# Side-chain substitutions in a minibinder against a WapI family immunity protein

The target was a WapI family immunity protein from Bacillaceae.

Target sequence: MFEGRLINFFLQELRSFSALHKKEVIIEPTEPYFKLTFSLDSMKNVGIGGFVQYPVGWGSELQFEFKTDLTYVDQFIKGLKKILTRFPQKI

Starting binder: MERFIELLREDPDRAFREAREAIESENPAVGLNLVILLLVAMNDPDISEEDVDEVYEEIREELS

The two are predicted to dock like this:
Amino acid sequence: MFEGRLINFFLQELRSFSALHKKEVIIEPTEPYFKLTFSLDSMKNVGIGGFVQYPVGWGSELQFEFKTDLTYVDQFIKGLKKILTRFPQKI
Amino acid sequence: MERFIELLREDPDRAFREAREAIESENPAVGLNLVILLLVAMNDPDISEEDVDEVYEEIREELS
């Protein structure tokens, strides 16, 4: 089940990460059909990894992992804000 | 984008392969936002493929 406030929580965590208040953000719903991790190393390189499953519990799985920088994170946050504005989370 | 949601239902391995390529090849965060949009659409039947496509294009324009 996709939790109604998960994206809002994700946005709050990413803002702290981008502000260098956190070195790691992990977003995973109660049922682990996807996971996203953001990590920051001592040189401010950003590692992003995750997976998505469909159908839930079995089926196809997307896995990805790559390195980037905080500019990417800031741009991703802009996109998340648009998603939340268009599809506001209930509850 | 409408094509991605239909493809996910018909051929999830291919849909995920295309989403992964978008994550790795496009303007910084557009591909990862696509993954989030797909997750949102998969879990809310009131969200249409057209709604997703509109938002995705808005993100592409803003971030490009």

All structures and binding effects described here were computed, not measured.

## 1. p.Asp13His

The binder mutation p.Asp13His ranked level with the starting design, which remained the reference. In helix 2, Asp13 had hydrogen-bonded to the target's Ser60 through both side chain and backbone. Histidine kept the backbone bond and rested against the serine, so the side-chain bond appeared dispensable.

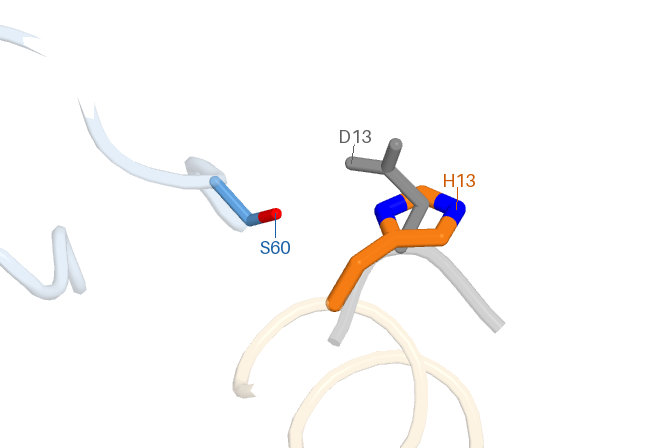
The binder's p.Asp13His beside Ser60, with the old side chain gray, the new one orange and target residues blue. Each close-up shows one of several predicted models, with close polar atoms joined by dashes; the discussion ignores those that don't recur across predictions.

## 2. p.Ile59Ala

The p.Ile59Ala mutant was predicted to bind far worse and was discarded. Ile59, in helix 4, had lain against Gly79, Lys82 and Ile83 of a target helix. With alanine, the complex could not be modelled reliably. Glycine leaves a hollow on a helix surface, and a methyl group was probably too small to fill it.

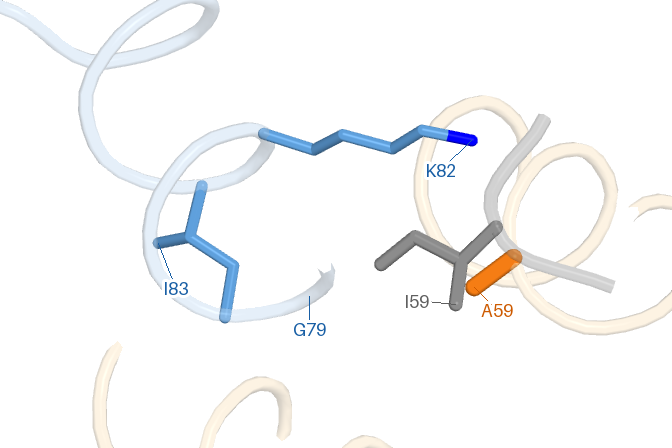
Mutation p.Ile59Ala with target residues Gly79, Lys82 and Ile83.

## 3. p.Ala29Ile and p.Leu32Met

Together, p.Ala29Ile and p.Leu32Met in helix 3 underperformed in silico and were dropped. Ile29 retained alanine's target partners, Tyr72, Gln75 and Phe76. Met32 kept leucine's contacts with the target's Phe64 and Phe76 and extended to Ile48 and Phe66. However, the binder's Pro28 lost its packing against the target's Tyr72. Extra bulk may have disturbed a close fit, although neither mutation could be blamed individually.

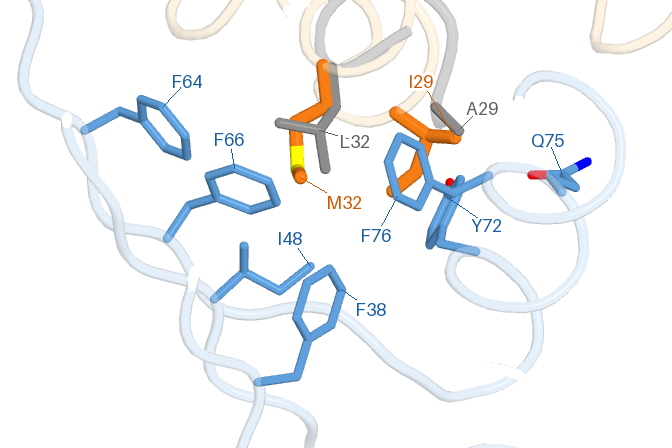
Mutations p.Ala29Ile and p.Leu32Met amid target residues including Ile48, Phe64, Phe66, Tyr72 and Phe76.

## 4. p.Arg20Leu

With p.Arg20Leu, the prediction hardly moved and the reference stood. Arg20, in helix 2, had leaned on the target's Leu62, and leucine touched Phe64 as well. Meanwhile, the binder's Phe16 lost contact with the target's Gln53 and Ser60. Arginine's hydrocarbon stem apparently served as well as a fully nonpolar side chain.

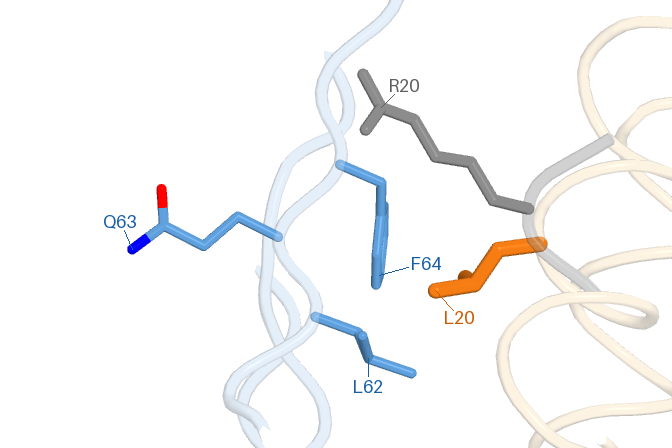
Mutation p.Arg20Leu beside target residues Leu62, Gln63 and Phe64.

## 5. p.Leu39Trp and p.Ile59Asp

The combination of p.Leu39Trp and p.Ile59Asp came out far behind in the prediction and was rejected. Leu39, in helix 3, had nestled among the target's Tyr33, Phe34 and Val52, but the mutant had no dependable binding geometry. Tryptophan may have overfilled that site. Aspartate put a charge where alanine had already suggested a need for nonpolar bulk, so either mutation might have been responsible.

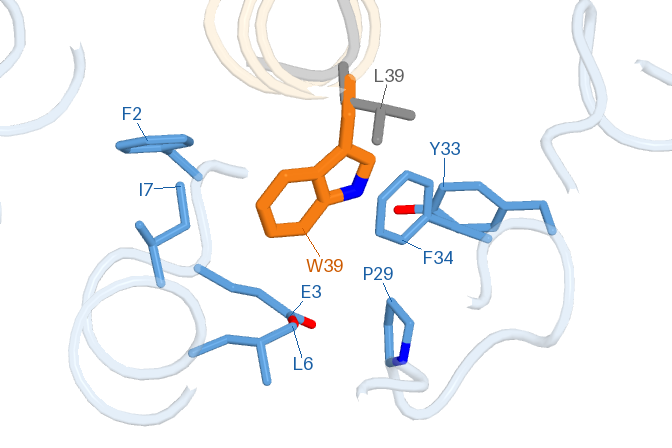
Mutation p.Leu39Trp near target residues including Phe2, Tyr33 and Phe34.

## 6. p.Pro12Phe and p.Ile47Thr

Introducing p.Pro12Phe and p.Ile47Thr had a neutral predicted effect, and neither was retained. In helix 2, Pro12 had only grazed the target's Tyr54. Phenylalanine packed against that ring, but the binder's Phe16 lost it, perhaps cancelling any gain. In the loop before helix 4, threonine preserved isoleucine's contact with the target's Phe87.

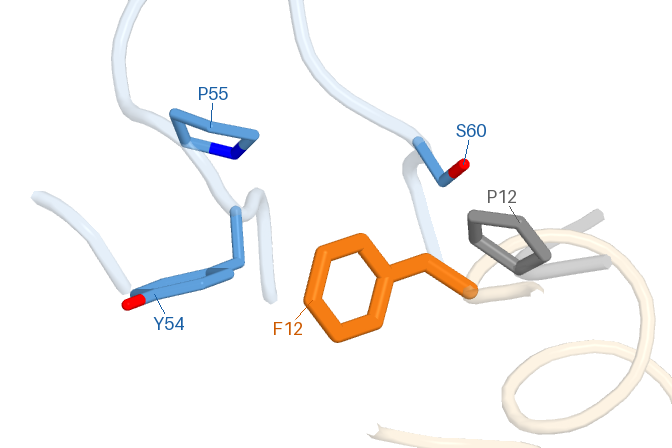
Mutation p.Pro12Phe with target residues Tyr54, Pro55 and Ser60.

## 7. p.Leu37Tyr and p.Glu54Ile

A mutant carrying p.Leu37Tyr and p.Glu54Ile ranked far lower and was set aside. Leu37, in helix 3, had covered the target's Ile83 and Phe87, whereas Glu54, in helix 4, had merely brushed Arg86. No credible complex emerged. A rigid, hydroxyl-bearing ring may have suited the nonpolar patch poorly, but removing an acid near the target's arginine could also have mattered.

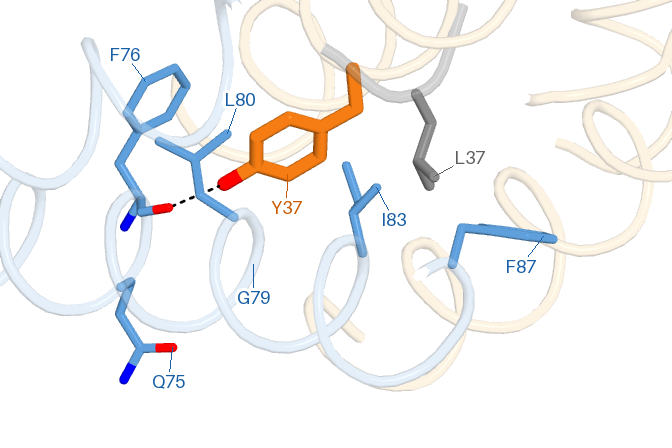
Mutation p.Leu37Tyr near target residues including Phe76, Leu80, Ile83 and Phe87.

## 8. p.Asp13Ser and p.Asn43Gln

The pair p.Asp13Ser and p.Asn43Gln tied with the reference in silico and was not adopted. Ser13 lost aspartate's hydrogen bonds to the target's Ser60. At the end of helix 3, Gln43 kept asparagine's contact with the target's Phe2 and reached far enough to hydrogen-bond to the Met1 backbone. These polar contacts were either minor or offset one another.

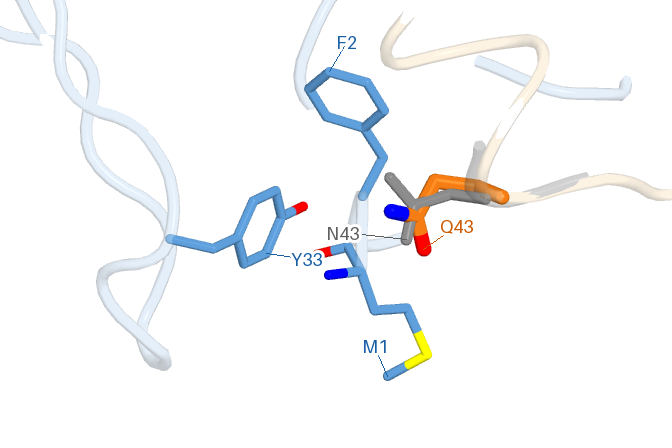
Mutation p.Asn43Gln with target residues Met1, Phe2 and Tyr33.

## 9. p.Met42Phe and p.Asn43Ser

The ranking was essentially unchanged by p.Met42Phe with p.Asn43Ser, so the reference was kept. Phe42, in helix 3, met the target's Tyr54 as methionine had, while the short Ser43 no longer reached Phe2. The aromatic pairing brought no evident advantage, unless the lost contact masked one.

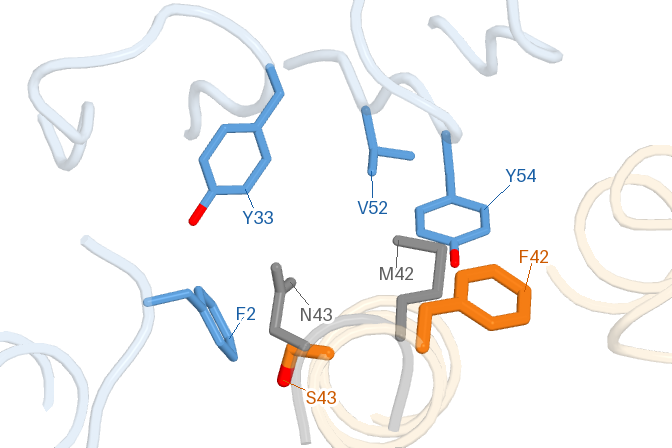
Mutations p.Met42Phe and p.Asn43Ser near target residues Phe2, Tyr33, Val52 and Tyr54.

## 10. p.Ile59Val

The p.Ile59Val mutant was predicted to bind about as well as the reference and did not replace it. Valine gave up the target's Ile83 but still covered Gly79 and Lys82. Set against the alanine and aspartate mutants, this suggested that a branched nonpolar side chain over the glycine mattered more than isoleucine's full reach.

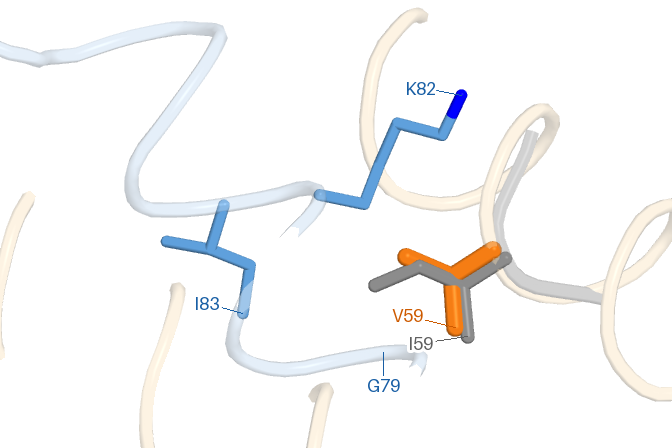
Mutation p.Ile59Val against target residues Gly79, Lys82 and Ile83.

## 11. p.Leu32Tyr and p.Val35Met

For p.Leu32Tyr with p.Val35Met, the predicted effect was strongly negative, and both were abandoned. Leu32 had fitted against the target's Phe64 and Phe76, while Val35, a turn further along helix 3, had skimmed Val52 and Leu62. The mutant could not be placed with confidence. Enlarging both side chains may have crowded the interface, and tyrosine would also have brought a hydroxyl into nonpolar surroundings.

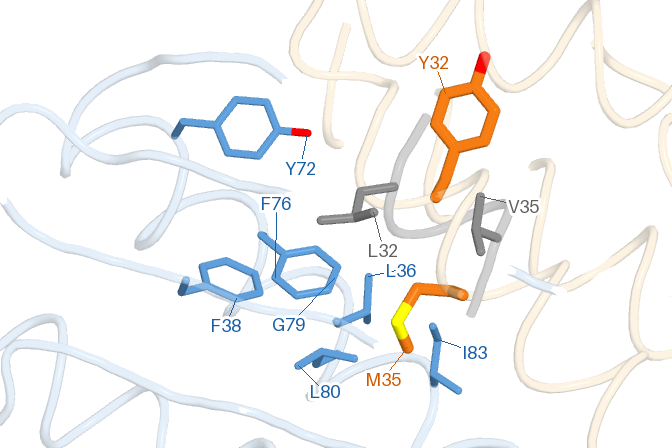
Mutations p.Leu32Tyr and p.Val35Met laid onto the earlier design's pose, near target residues including Leu36, Phe38 and Phe76.

## 12. p.Met42Ile

On its own, p.Met42Ile came out ahead in the prediction, and this mutant became the reference. Isoleucine packed against the target's Tyr54 just as methionine had, so the contacts did not explain the gain. A compact branched side chain may have suited the ring better than flexible methionine or the larger phenylalanine tried earlier.

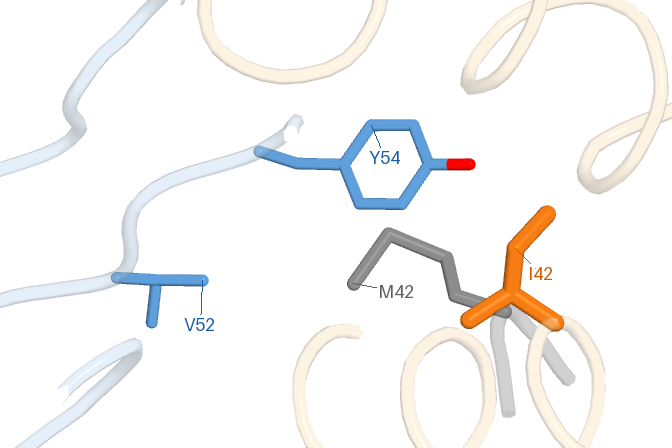
Mutation p.Met42Ile with target residues Val52 and Tyr54.

## 13. p.Ala19Val and p.Asp51Glu

Adding p.Ala19Val and p.Asp51Glu gave a mutant that outperformed the reference in silico and took its place. In helix 2, valine turned alanine's glancing contact with the target's Leu62 into full packing. In helix 4, glutamate preserved aspartate's salt bridge to the target's Arg86 and its contact with Phe87. Better nonpolar filling was a plausible cause, as was glutamate's greater helix propensity, but the two were not separated.

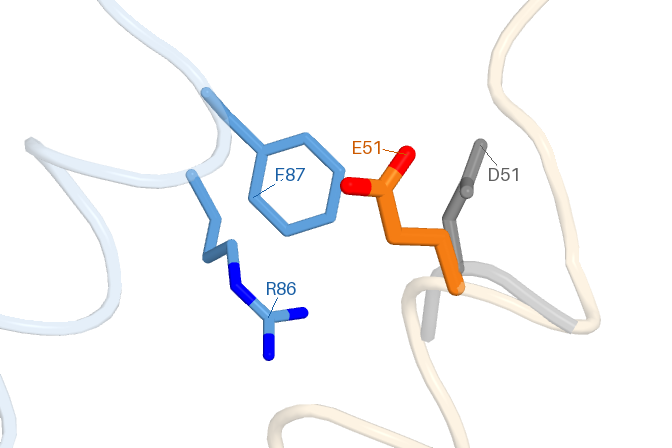
Mutation p.Asp51Glu beside target residues Arg86 and Phe87.

## 14. p.Leu39Ile and p.Val52Ala

The mutant with p.Leu39Ile and p.Val52Ala ranked higher and became the next reference. Leu39 had by then been touching the target's Phe2, Tyr33 and Phe34. Isoleucine settled on the target's Phe34 and Val52, and the binder's Ile42 picked up Tyr33. Binder position 52, in helix 4, stayed at the fringe of the target's Phe87. Reshaping at similar volume may have helped where tryptophan had not, though helix-favoring alanine could also have contributed.

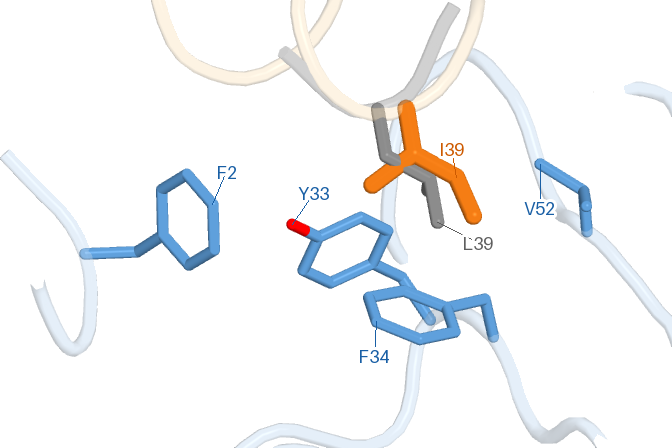
Mutation p.Leu39Ile among target residues Phe2, Tyr33, Phe34 and Val52.

## 15. p.Ser25Lys and p.Val40Leu

With p.Ser25Lys and p.Val40Leu, the binder was predicted to bind better, and both mutations were carried forward. Position 25, in helix 2, made no lasting target contact before or after. In helix 3, Leu40 exchanged valine's contact with the target's Ile91 for one with Phe87, which the binder's Ala52 now also packed against. Closer packing around that ring may have helped, but an indirect effect of lysine could not be excluded.

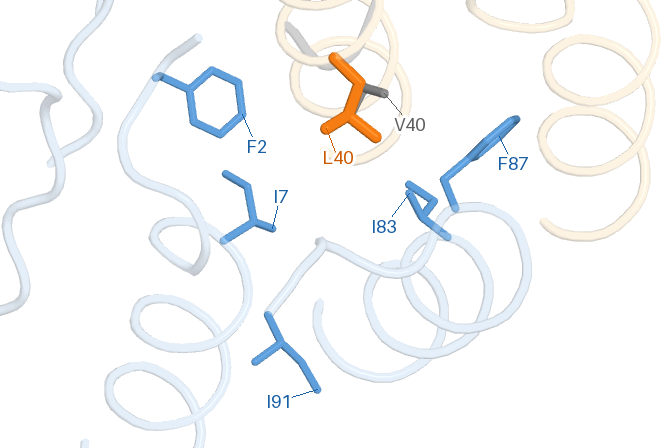
Mutation p.Val40Leu near target residues including Ile83, Phe87 and Ile91.

## 16. p.Asn33Asp and p.Val35Ala

The pair p.Asn33Asp and p.Val35Ala underperformed badly in silico and was discarded. Asn33, in helix 3, had hydrogen-bonded to the target backbone at Phe76 and Leu80. Asp33 only grazed the target's Tyr72 and Phe76, Ala35 lost valine's light contacts, and the binder shifted position. Aspartate lacks asparagine's hydrogen-bond donor and is costly to bury, which offered a likely explanation, although it was never tested alone.

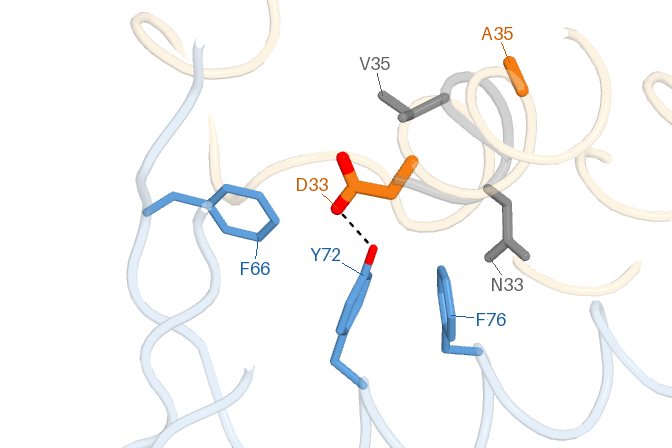
Mutations p.Asn33Asp and p.Val35Ala, with the old binder laid onto the new pose, near target residues Phe66, Tyr72 and Phe76.

## 17. p.Leu40Ile and p.Glu58Asp

Combining p.Leu40Ile with p.Glu58Asp made no appreciable difference to the prediction, and the reference stayed. Ile40 lost the target's Phe87 and only brushed Ile83. In helix 4, the shorter Asp58 gave up glutamate's salt bridge to the target's Arg86. The binder's Asn43 regained a hydrogen bond to the target's Tyr33, perhaps compensating. Neither lost contact seemed essential, which weakened the case for crediting the earlier gain to Leu40's packing.

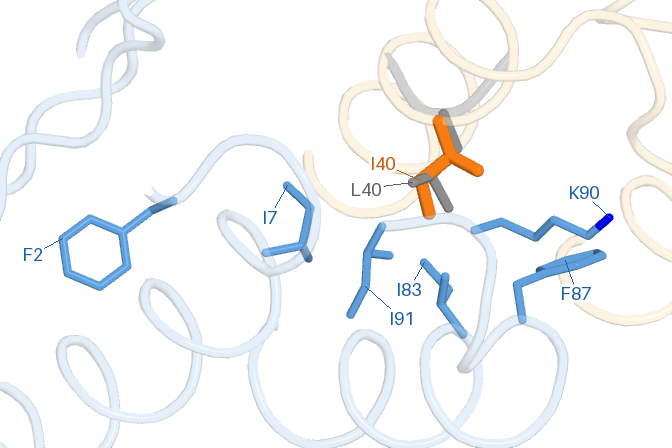
Mutation p.Leu40Ile near target residues including Ile83, Phe87 and Ile91.

## 18. p.Leu32Arg and p.Asn43Arg

The mutant bearing p.Leu32Arg and p.Asn43Arg fell far behind in the prediction and was rejected. Leu32 had been enclosed by the target's Ile48, Phe64, Phe66 and Phe76, while Asn43 had touched Phe2. No trustworthy complex was obtained. Because position 43 had tolerated glutamine and serine, burying a charge at position 32 was the likelier cause.

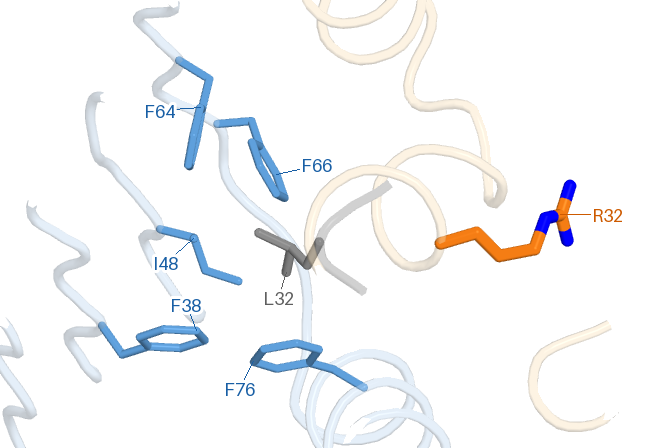
Mutation p.Leu32Arg laid onto the earlier design's pose, among target residues Phe38, Ile48, Phe64, Phe66 and Phe76.

## The final design and the target's preferences

The best design was mutant 15, which ranked far above the start and had a confidently predicted interface. It carried p.Ala19Val, p.Ser25Lys, p.Leu39Ile, p.Val40Leu, p.Met42Ile, p.Asp51Glu and p.Val52Ala.

Final binder: MERFIELLREDPDRAFREVREAIEKENPAVGLNLVILLILAINDPDISEEEADEVYEEIREELS

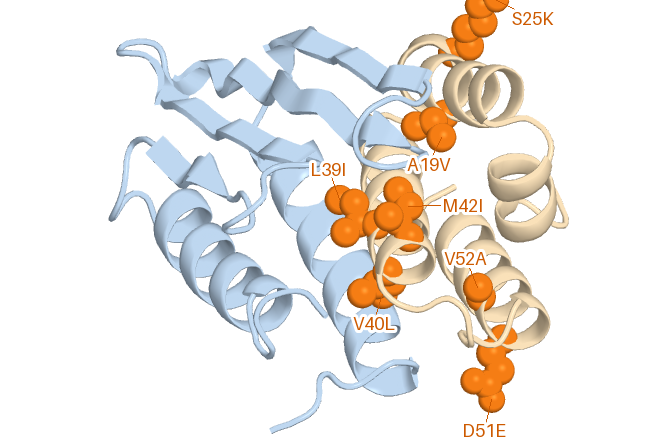
The final complex, with the target pale blue, the binder pale orange and side chains differing from the start as orange spheres.

The predictions favored closely fitted nonpolar side chains, chiefly along binder helix 3. Leu32 occupied the target's pocket at Phe64, Phe66 and Phe76, with Ile36 alongside and Leu37 over the target's Ile83 and Phe87. Ile39 suited the target's Phe34 and Val52, and Ile42 its Tyr54. From helix 2, Phe16 and Val19 covered the target's strands around Leu62. In helix 4, position 59 called for isoleucine or valine over the target's Gly79.

Among polar residues, the models favored keeping the neutral Asn33 against the target backbone. Helix 4 glutamates complemented the target's Lys78, Lys82 and Arg86, although the salt bridge from Glu58 appeared expendable. Binder positions 13, 20 and 43 tolerated substitution.

The predictions argued against alanine at binder position 59. With less certainty, because these mutations came in pairs, they also disfavored charges at 32, 33 and 59, large aromatic rings at 32, 37 and 39, and added bulk around 29 and 32.